Designing a minibinder against a bacterial HscB homolog

The target is the co-chaperone protein HscB homolog from a Burkholderiales bacterium.

Target sequence: MRAGSRVPRGPGDVCLVSQLPEYFALFGLAPRFALDPQRLAAAYREVLVQVHPDRHAASGAAQQRVAMQMASHANEAYRILKSDSARAAYLCRMHGALADGMESSRRVAPEFLALQMRWRETWEDAKDPDTRRALRQEVEATHADLLTRIAGEIDERGDYAAAADSVRALLFVEKFIEKMAADTAD

Starting binder sequence: SGEDVIMFLLFLVKVIMFEMDPDDTKKAKEKVKDIKKRAKEGGDDGYKEYLQEIEEILNKLKKKADDEIKPQIDLILDVVEEELEKA

The two are predicted to dock like this:
């Protein structure tokens, strides 16, 4: 399977959008993890100028339908590609290393399970702000390390199986960051 | 306007060509550039002709495209055929 080629979806996840383009292609971008957010945002705005339903309201039925489908597709493509974790998961799905909806399930490395348990216990049992601050720093460093690992696995080595494992870890780390933020906002 | 429709269609063709092998799209890219230039200079005067040229480009691309891309081309052809019936 070559990079940039479309990958058939799994049997349990039939997509009715097969008439719609691959997300990177829609924006004129090569399918890579490394991505300039400003270039993505500019490409997204250019697509919307062309396809926004308001610009096609007086057009024929087929043109209106296609423009609406493309606008909805562009919104989803942008949502996925602007998120580091969603973009990595999408690239893994393109290459058959991750089934749709499977990025949060299944096999997490045993050492990562132990890390998860330690983080949760430390956060919940902490009696002082310094302990929580130190943990937050460790979690954020782990997040940055995973992003660096994913970039190498996808863009340098094309190892999408390893990248899928890293994405599963990344999603857990991001959920834990979310929990810490929610607990602190109270 | 007819120019706006042509530009919309050419945008969709550009996306198709980005997904295809560059060797399969060389002539189509040249034709797209030519249509774009002529449509900007002539406005709506060549509207039916531009639609016919776009249809021809799409039919040729479809013969070369992977099966996964053909439904995307058909979606664009629906618009072109609708517009040709009106022109």
């Amino acid at each position: 399977m070559r990079a940039g080629s479309r990958v058939p979806r799994g049997p349990g996840d039939v997509c009715l959008v097969s008439q719609l383009p691959e997300y990177f292609a829609l924006f004129g971008l090569a399918p890579r993890f490394a991505l300039d957010p400003q270039r993505l945002a500019a490409a997204y705005r250019e697509v919307l100028v062309q396809v926004h339903p308001d610009r096609h309201a007086a057009s024929g039925a087929a043109q209106q339908r296609v423009a609406m489908q493309m606008a909805s597709h562009a919104n989803e493509a942008y949502r996925i590609l602007k998120s580091d974790s969603a973009r990595a998961a999408y690239l893994c799905r393109m290459h058959g290393a991750l089934a749709d909806g499977m990025e949060s399930s299944r096999r997490v490395a045993p050492e990562f399970l132990a890390l998860q348990m330690r983080w949760r216990e430390t956060w919940e049992d902490a009696k002082d702000p310094d302990t929580r601050r130190a943990l937050r720093q460790e979690v954020e460093a782990t997040h940055a390390d995973l992003l660096t690992r994913i970039a190498g696995e996808i863009d340098e080595r094309g190892d999408y199986a390893a990248a899928a494992d890293s994405v599963r870890a990344l999603l857990f780390v991001e959920k834990f960051i979310e929990k810490m933020a929610a607990d602190t906002a109270d | 306007s007819g120019e706006d429709v042509i530009m919309f269609l050419l945008f969709l063709v550009k996306v198709i060509m980005f997904e295809m092998d560059p060797d399969d799209t060389k002539k189509a890219k040249e034709k797209v550039k030519d249509i774009k230039k002529r449509a900007k200079e002539g406005g709506d005067d060549g509207y039916k002709e531009y639609l016919q040229e776009i249809e021809e480009i799409l039919n040729k691309l479809k013969k070369k495209a992977d099966d996964e891309i053909k439904p995307q081309i058909d979606l664009i052809l629906d618009v072109v055929e609708e517009e040709l019936e009106k022109a």

All structures and binding outcomes described here are computed predictions, not measurements.

Trial 1 makes the substitution V79→S in the starting binder, our current lead. This valine, on helix 4, rests against target A62, Q63 and V66. With the substitution in place, we see looser predicted binding. Serine still touches A62 and hydrogen-bonds to Q63, but no longer reaches V66. The polar bond probably cannot repay the lost hydrophobic packing.

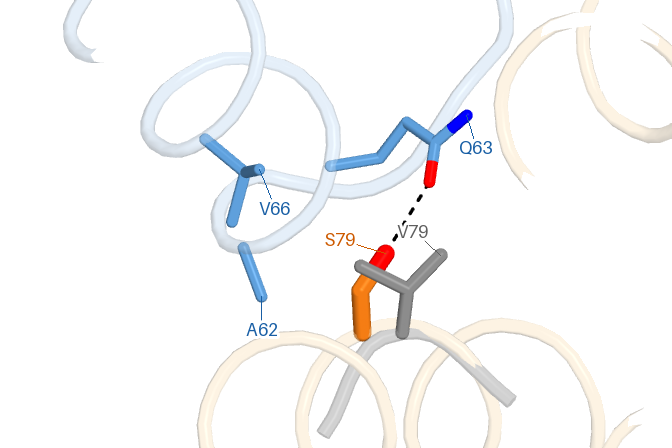
V79→S beside target A62, Q63 and V66, with the old side chain gray, the new one orange and target residues blue, as in every close-up. Dashes in these pictures mark polar contacts in a single prediction; only those that persist from model to model count as bonds in the text.

Trial 2 combines F8→Y/E82→L. Binder F8, on helix 1, nestles among target V51, H56, Q63 and A67, while binder E82 hydrogen-bonds to the backbone of target A61, A62 and Q63. The pair greatly weakens predicted binding, and no reliable bound structure emerges. Burying a hydroxyl could be costly, as could putting leucine against polar backbone, but the effects cannot be separated here.

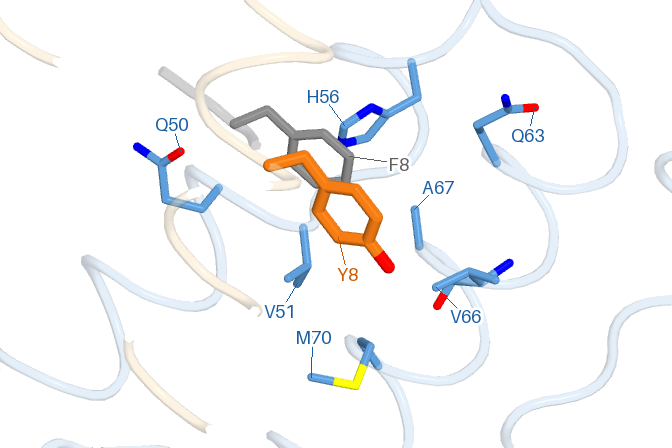
F8→Y with target Q50, V51, H56, Q63, V66, A67 and M70.

Trial 3 shortens two side chains with E19→D/Q72→N. Binder E19 forms a salt bridge with target R6 and touches P21 and A25; binder Q72 lies along target Q19, L20 and P21. Judged against the current lead, predicted binding is much diminished. Aspartate loses the bridge and sits near the like-charged target E22. Asparagine hydrogen-bonds to the target's Q19 backbone but leaves P21, and binder P71 and L75 lose touch with Q19. Either shortening may be responsible.

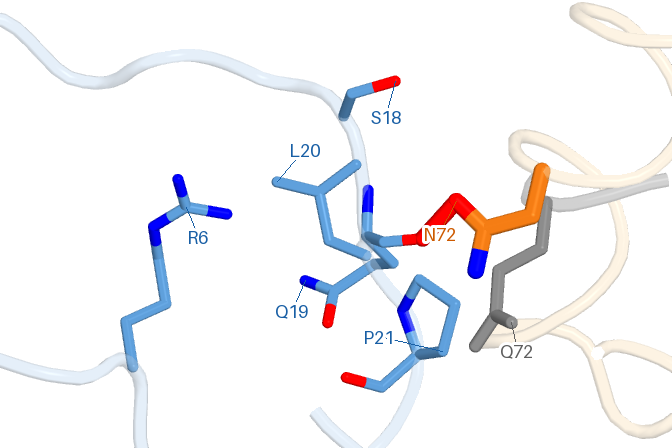
Q72→N with target R6, S18, Q19, L20 and P21.

Trial 4 tests F11→L/F18→W. Binder F11 covers target V47, Q50 and V51, and binder F18 meets target A25, G28 and L29. The model suggests that affinity ends up far lower, and it cannot place the binder with confidence. Leucine may cover too little surface, or tryptophan may be too bulky, but no contacts are available to decide.

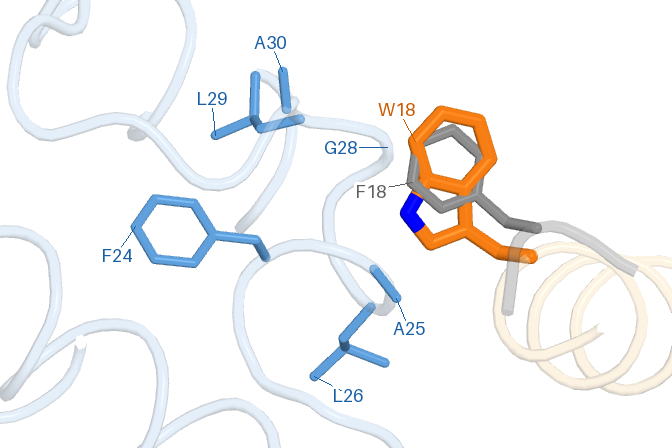
F18→W with target F24, A25, L26, G28, L29 and A30.

Trial 5 introduces V15→L, where the binder's valine fits against target P21 and L26. What we see is much looser predicted binding. Leucine keeps L26 but loses P21. Both side chains are hydrophobic, so shape is the likely issue: compact valine seems to fit where a longer residue does not.

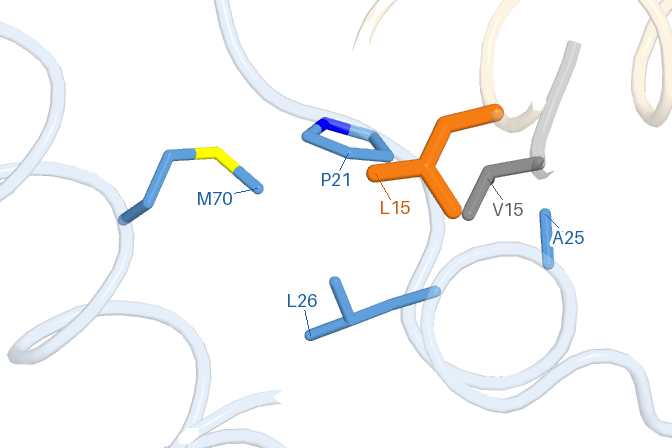
V15→L with target P21, A25, L26 and M70.

Trial 6 makes E83→D at a binder residue that only grazes target G60 and Q63. The substitution weakens predicted binding. Aspartate just brushes Q63, and binder D4 gains a salt bridge with target R55. These contacts do not explain the decline, though aspartate's poorer tendency to form helices might contribute.

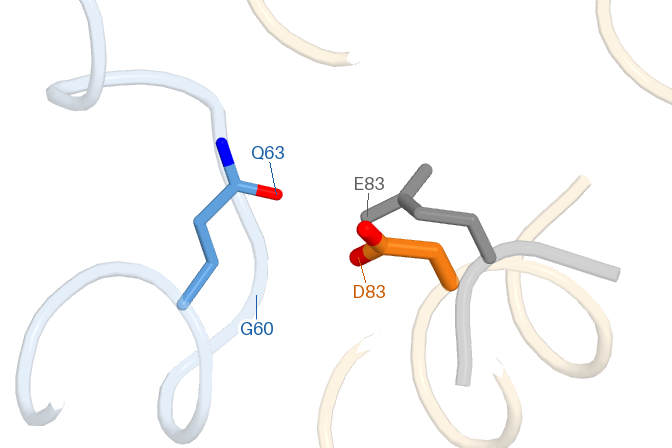
E83→D with target G60 and Q63.

Trial 7 pairs L12→F/V79→A. Binder L12 leans on target M70, and binder V79 on target A62, Q63 and V66. Relative to the current lead, the pair gives greatly diminished predicted binding. Phenylalanine adds target P21 and V66 to its contacts, while alanine retains only A62. As with serine, a small residue at 79 probably leaves a gap, although the new ring could also crowd the interface.

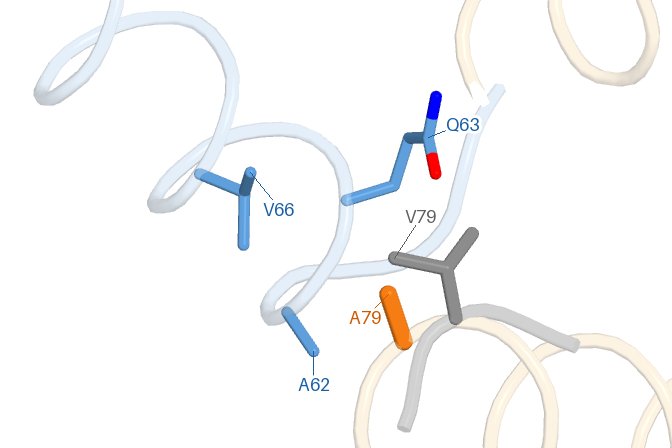
V79→A with target A62, Q63 and V66.

Trial 8 tests E19→R/E83→I, replacing the binder glutamate that pairs with target R6 and the one that skims target G60 and Q63. The model puts affinity far lower than before and finds no dependable binding arrangement. Arginine at 19 might be repelled by R6, but isoleucine at 83 may share the blame.

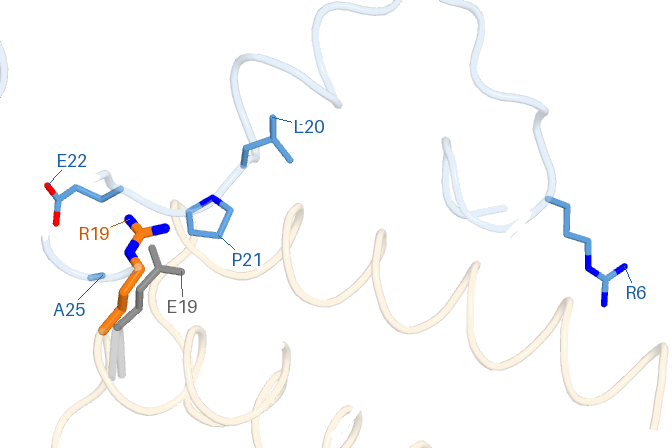
E19→R with target R6, L20, P21, E22 and A25.

Trial 9 combines V15→F/P71→N. Binder V15 sits against target P21 and L26, and binder P71 against target Q19. With both introduced, predicted binding is much looser. The new residues keep those contacts, and phenylalanine also reaches target M70. However, binder Q72 loses target P21 and binder E82 loses its packing against target A61. A large residue at 15 may again disturb the fit, though removing proline could matter too.

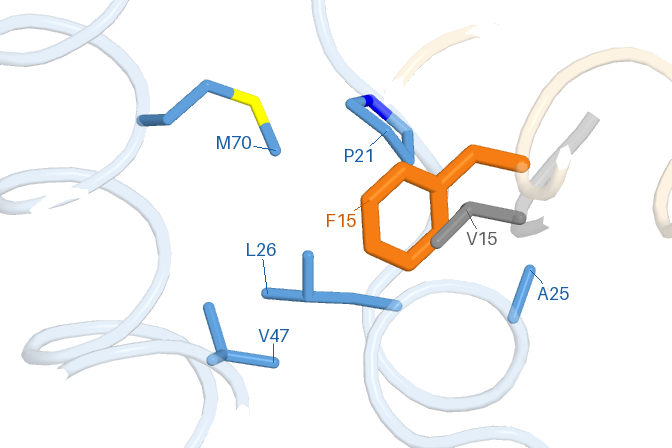
V15→F with target P21, A25, L26, V47 and M70.

Trial 10 reverses two charges with E68→K/E82→K. Binder E68 lies at the fringe of target R6 and S18, while binder E82 contacts target G60 to A62 and hydrogen-bonds to the target backbone. The pair leaves predicted binding about as it is. Binder K68 only brushes target S18, and binder K82 touches A62 without the hydrogen bonds. Those bonds therefore seem dispensable, unless one substitution offsets the other. The current lead is kept.

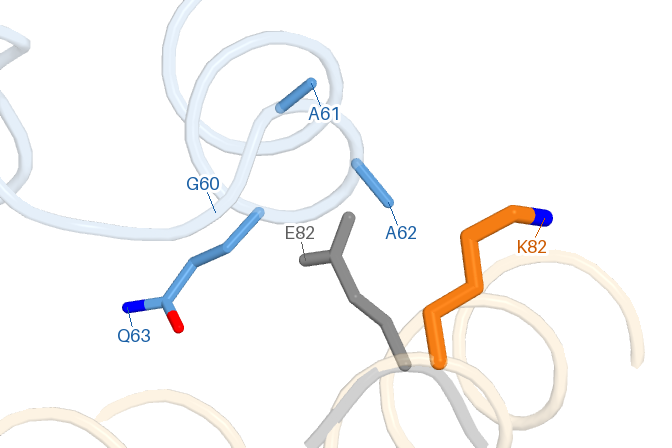
E82→K with target G60, A61, A62 and Q63.

Trial 11 makes F18→R, replacing the binder ring that lies on target A25, G28 and L29. Against the current lead, this confers improved predicted binding. Arginine gives up L29, stays against A25 and G28, and hydrogen-bonds to the backbone of A25 and L26. Binder Q72 also gains a hydrogen bond to the target's L20 backbone. A target helix ends near L26, and arginine probably suits the carbonyl oxygens exposed there, which phenylalanine cannot hydrogen-bond to. This design becomes the current lead.

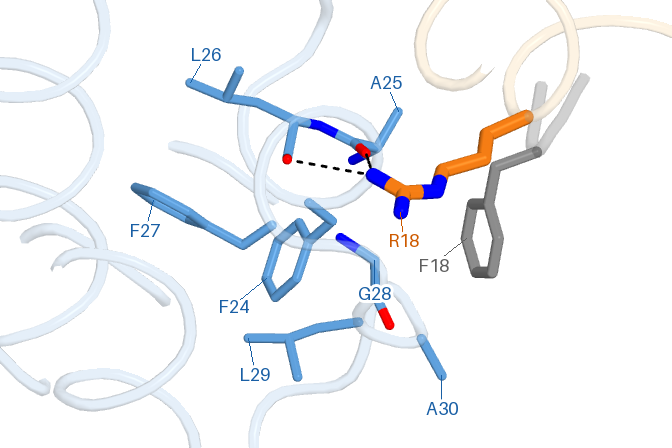
F18→R with target F24, A25, L26, F27, G28, L29 and A30.

Trial 12 introduces F8→I at the binder position surrounded by target V51, H56, Q63 and A67. The model suggests far lower affinity, with no trustworthy complex. This substitution comes alone, so hydrophobicity by itself is apparently insufficient. Taken with the tyrosine trial, it hints that the site prefers a flat, wholly nonpolar ring.

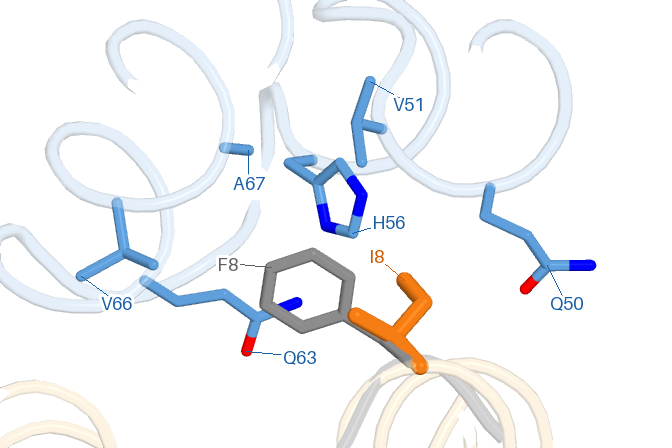
F8→I, with the variant laid onto the earlier design's pose, beside target Q50, V51, H56, Q63, V66 and A67.

Trial 13 tests E82→I. In the current lead, this glutamate touches target G60 to A62 and hydrogen-bonds to the A61 and A62 backbone. After the substitution, predicted binding is much looser, and the binder's placement is uncertain. Since lysine was tolerated and the leucine variant fared badly, the likely problem is a hydrophobic side chain at the exposed, polar start of a target helix, more than the loss of negative charge.

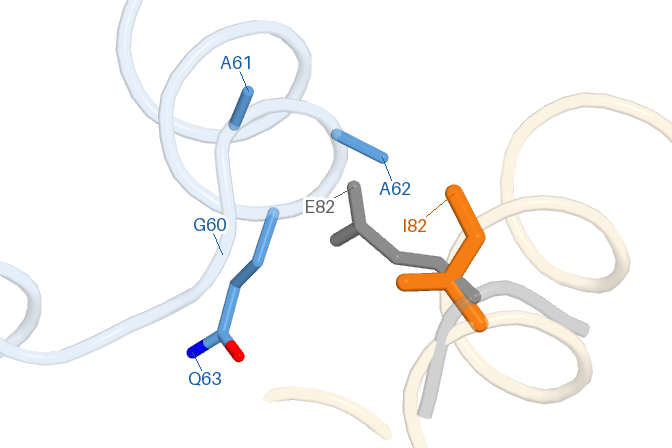
E82→I with target G60, A61, A62 and Q63.

Trial 14 combines V5→T/D78→E. Binder V5 touches target Q63, and binder D78 forms a salt bridge with target R65. Together, the substitutions strengthen predicted binding. Threonine, similar in shape to valine, keeps the Q63 contact and adds a hydrogen bond to it. Glutamate preserves the bridge, perhaps with easier reach, and generally suits helices better than aspartate. Neither can be credited alone, and both are carried into the new current lead.

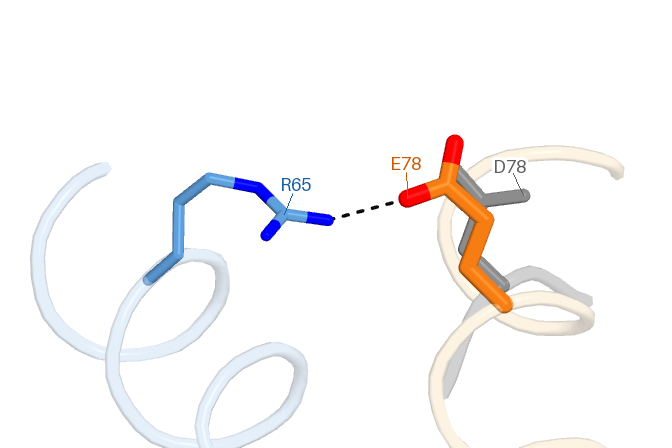
D78→E with target R65.

Trial 15 makes V79→F/E82→N. Binder V79 contacts target A62, Q63 and V66, and binder E82 still bonds to the target's A61 and A62 backbone. Compared with the current lead, predicted binding is diminished. Phenylalanine touches only Q63, and asparagine makes no lasting target contact. The ring may be too large to settle against V66, and asparagine too short to reach the target; either could account for the decline.

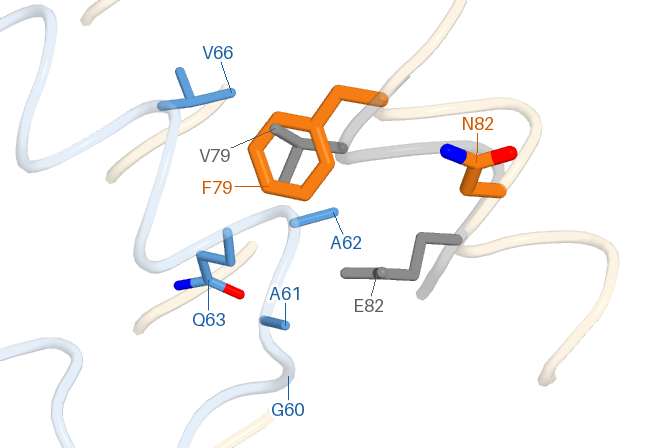
V79→F/E82→N with target G60, A61, A62, Q63 and V66.

Trial 16 tries V79→I at the same binder position, facing target A62, Q63 and V66. The model leaves affinity about where it was. Isoleucine preserves all these contacts, probably because it shares valine's branching near the backbone. Its extra carbon brings no evident benefit, and the current lead stays.

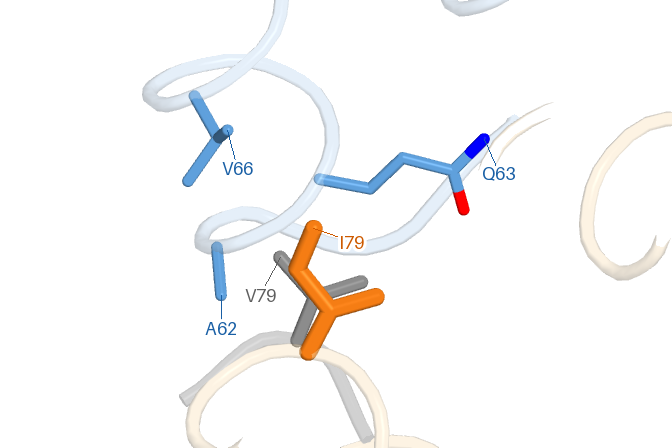
V79→I with target A62, Q63 and V66.

The best design overall comes from trial 14 and carries V5→T/F18→R/D78→E. It has a confidently modelled interface and is predicted to bind better than the starting design.

Final binder sequence: SGEDTIMFLLFLVKVIMREMDPDDTKKAKEKVKDIKKRAKEGGDDGYKEYLQEIEEILNKLKKKADDEIKPQIDLILEVVEEELEKA

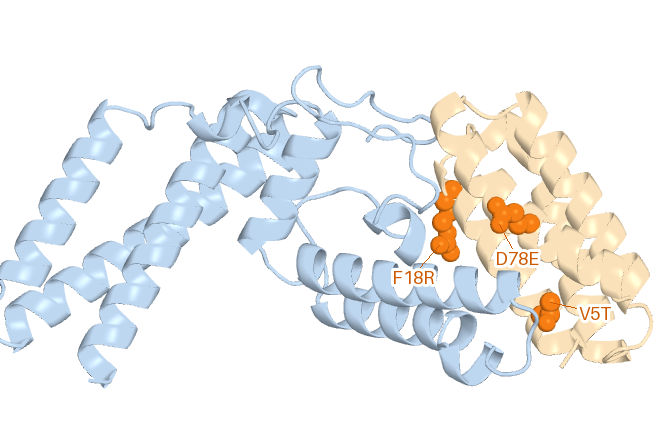
The whole final complex, with the target pale blue, the binder pale orange and side chains that differ from the start as orange spheres.

For this target, the predictions favor a closely fitted hydrophobic center built from binder helices 1 and 4. They support phenylalanine at binder position 8, against target V51, H56 and A67; compact valine at 15, against P21 and L26; and valine or isoleucine at 79, against A62, Q63 and V66. Binder F11, L12 and L75 complete this surface, though none was varied alone.

Around that center, the predictions favor polar side chains: arginine at binder position 18 for the target's A25 and L26 backbone, and, as a pair, threonine at 5 for Q63 and glutamate at 78 for R65. Position 82 appears to suit a long, charged residue. Binder E19, Q72 and E83 are safest kept, although the evidence for the first two comes only from paired substitutions, and E19 contacts target E22 and A25 instead of R6 in the final model. The predictions argue against isoleucine at 8, larger residues at 15, small or possibly aromatic residues at 79, and hydrophobic residues at 82.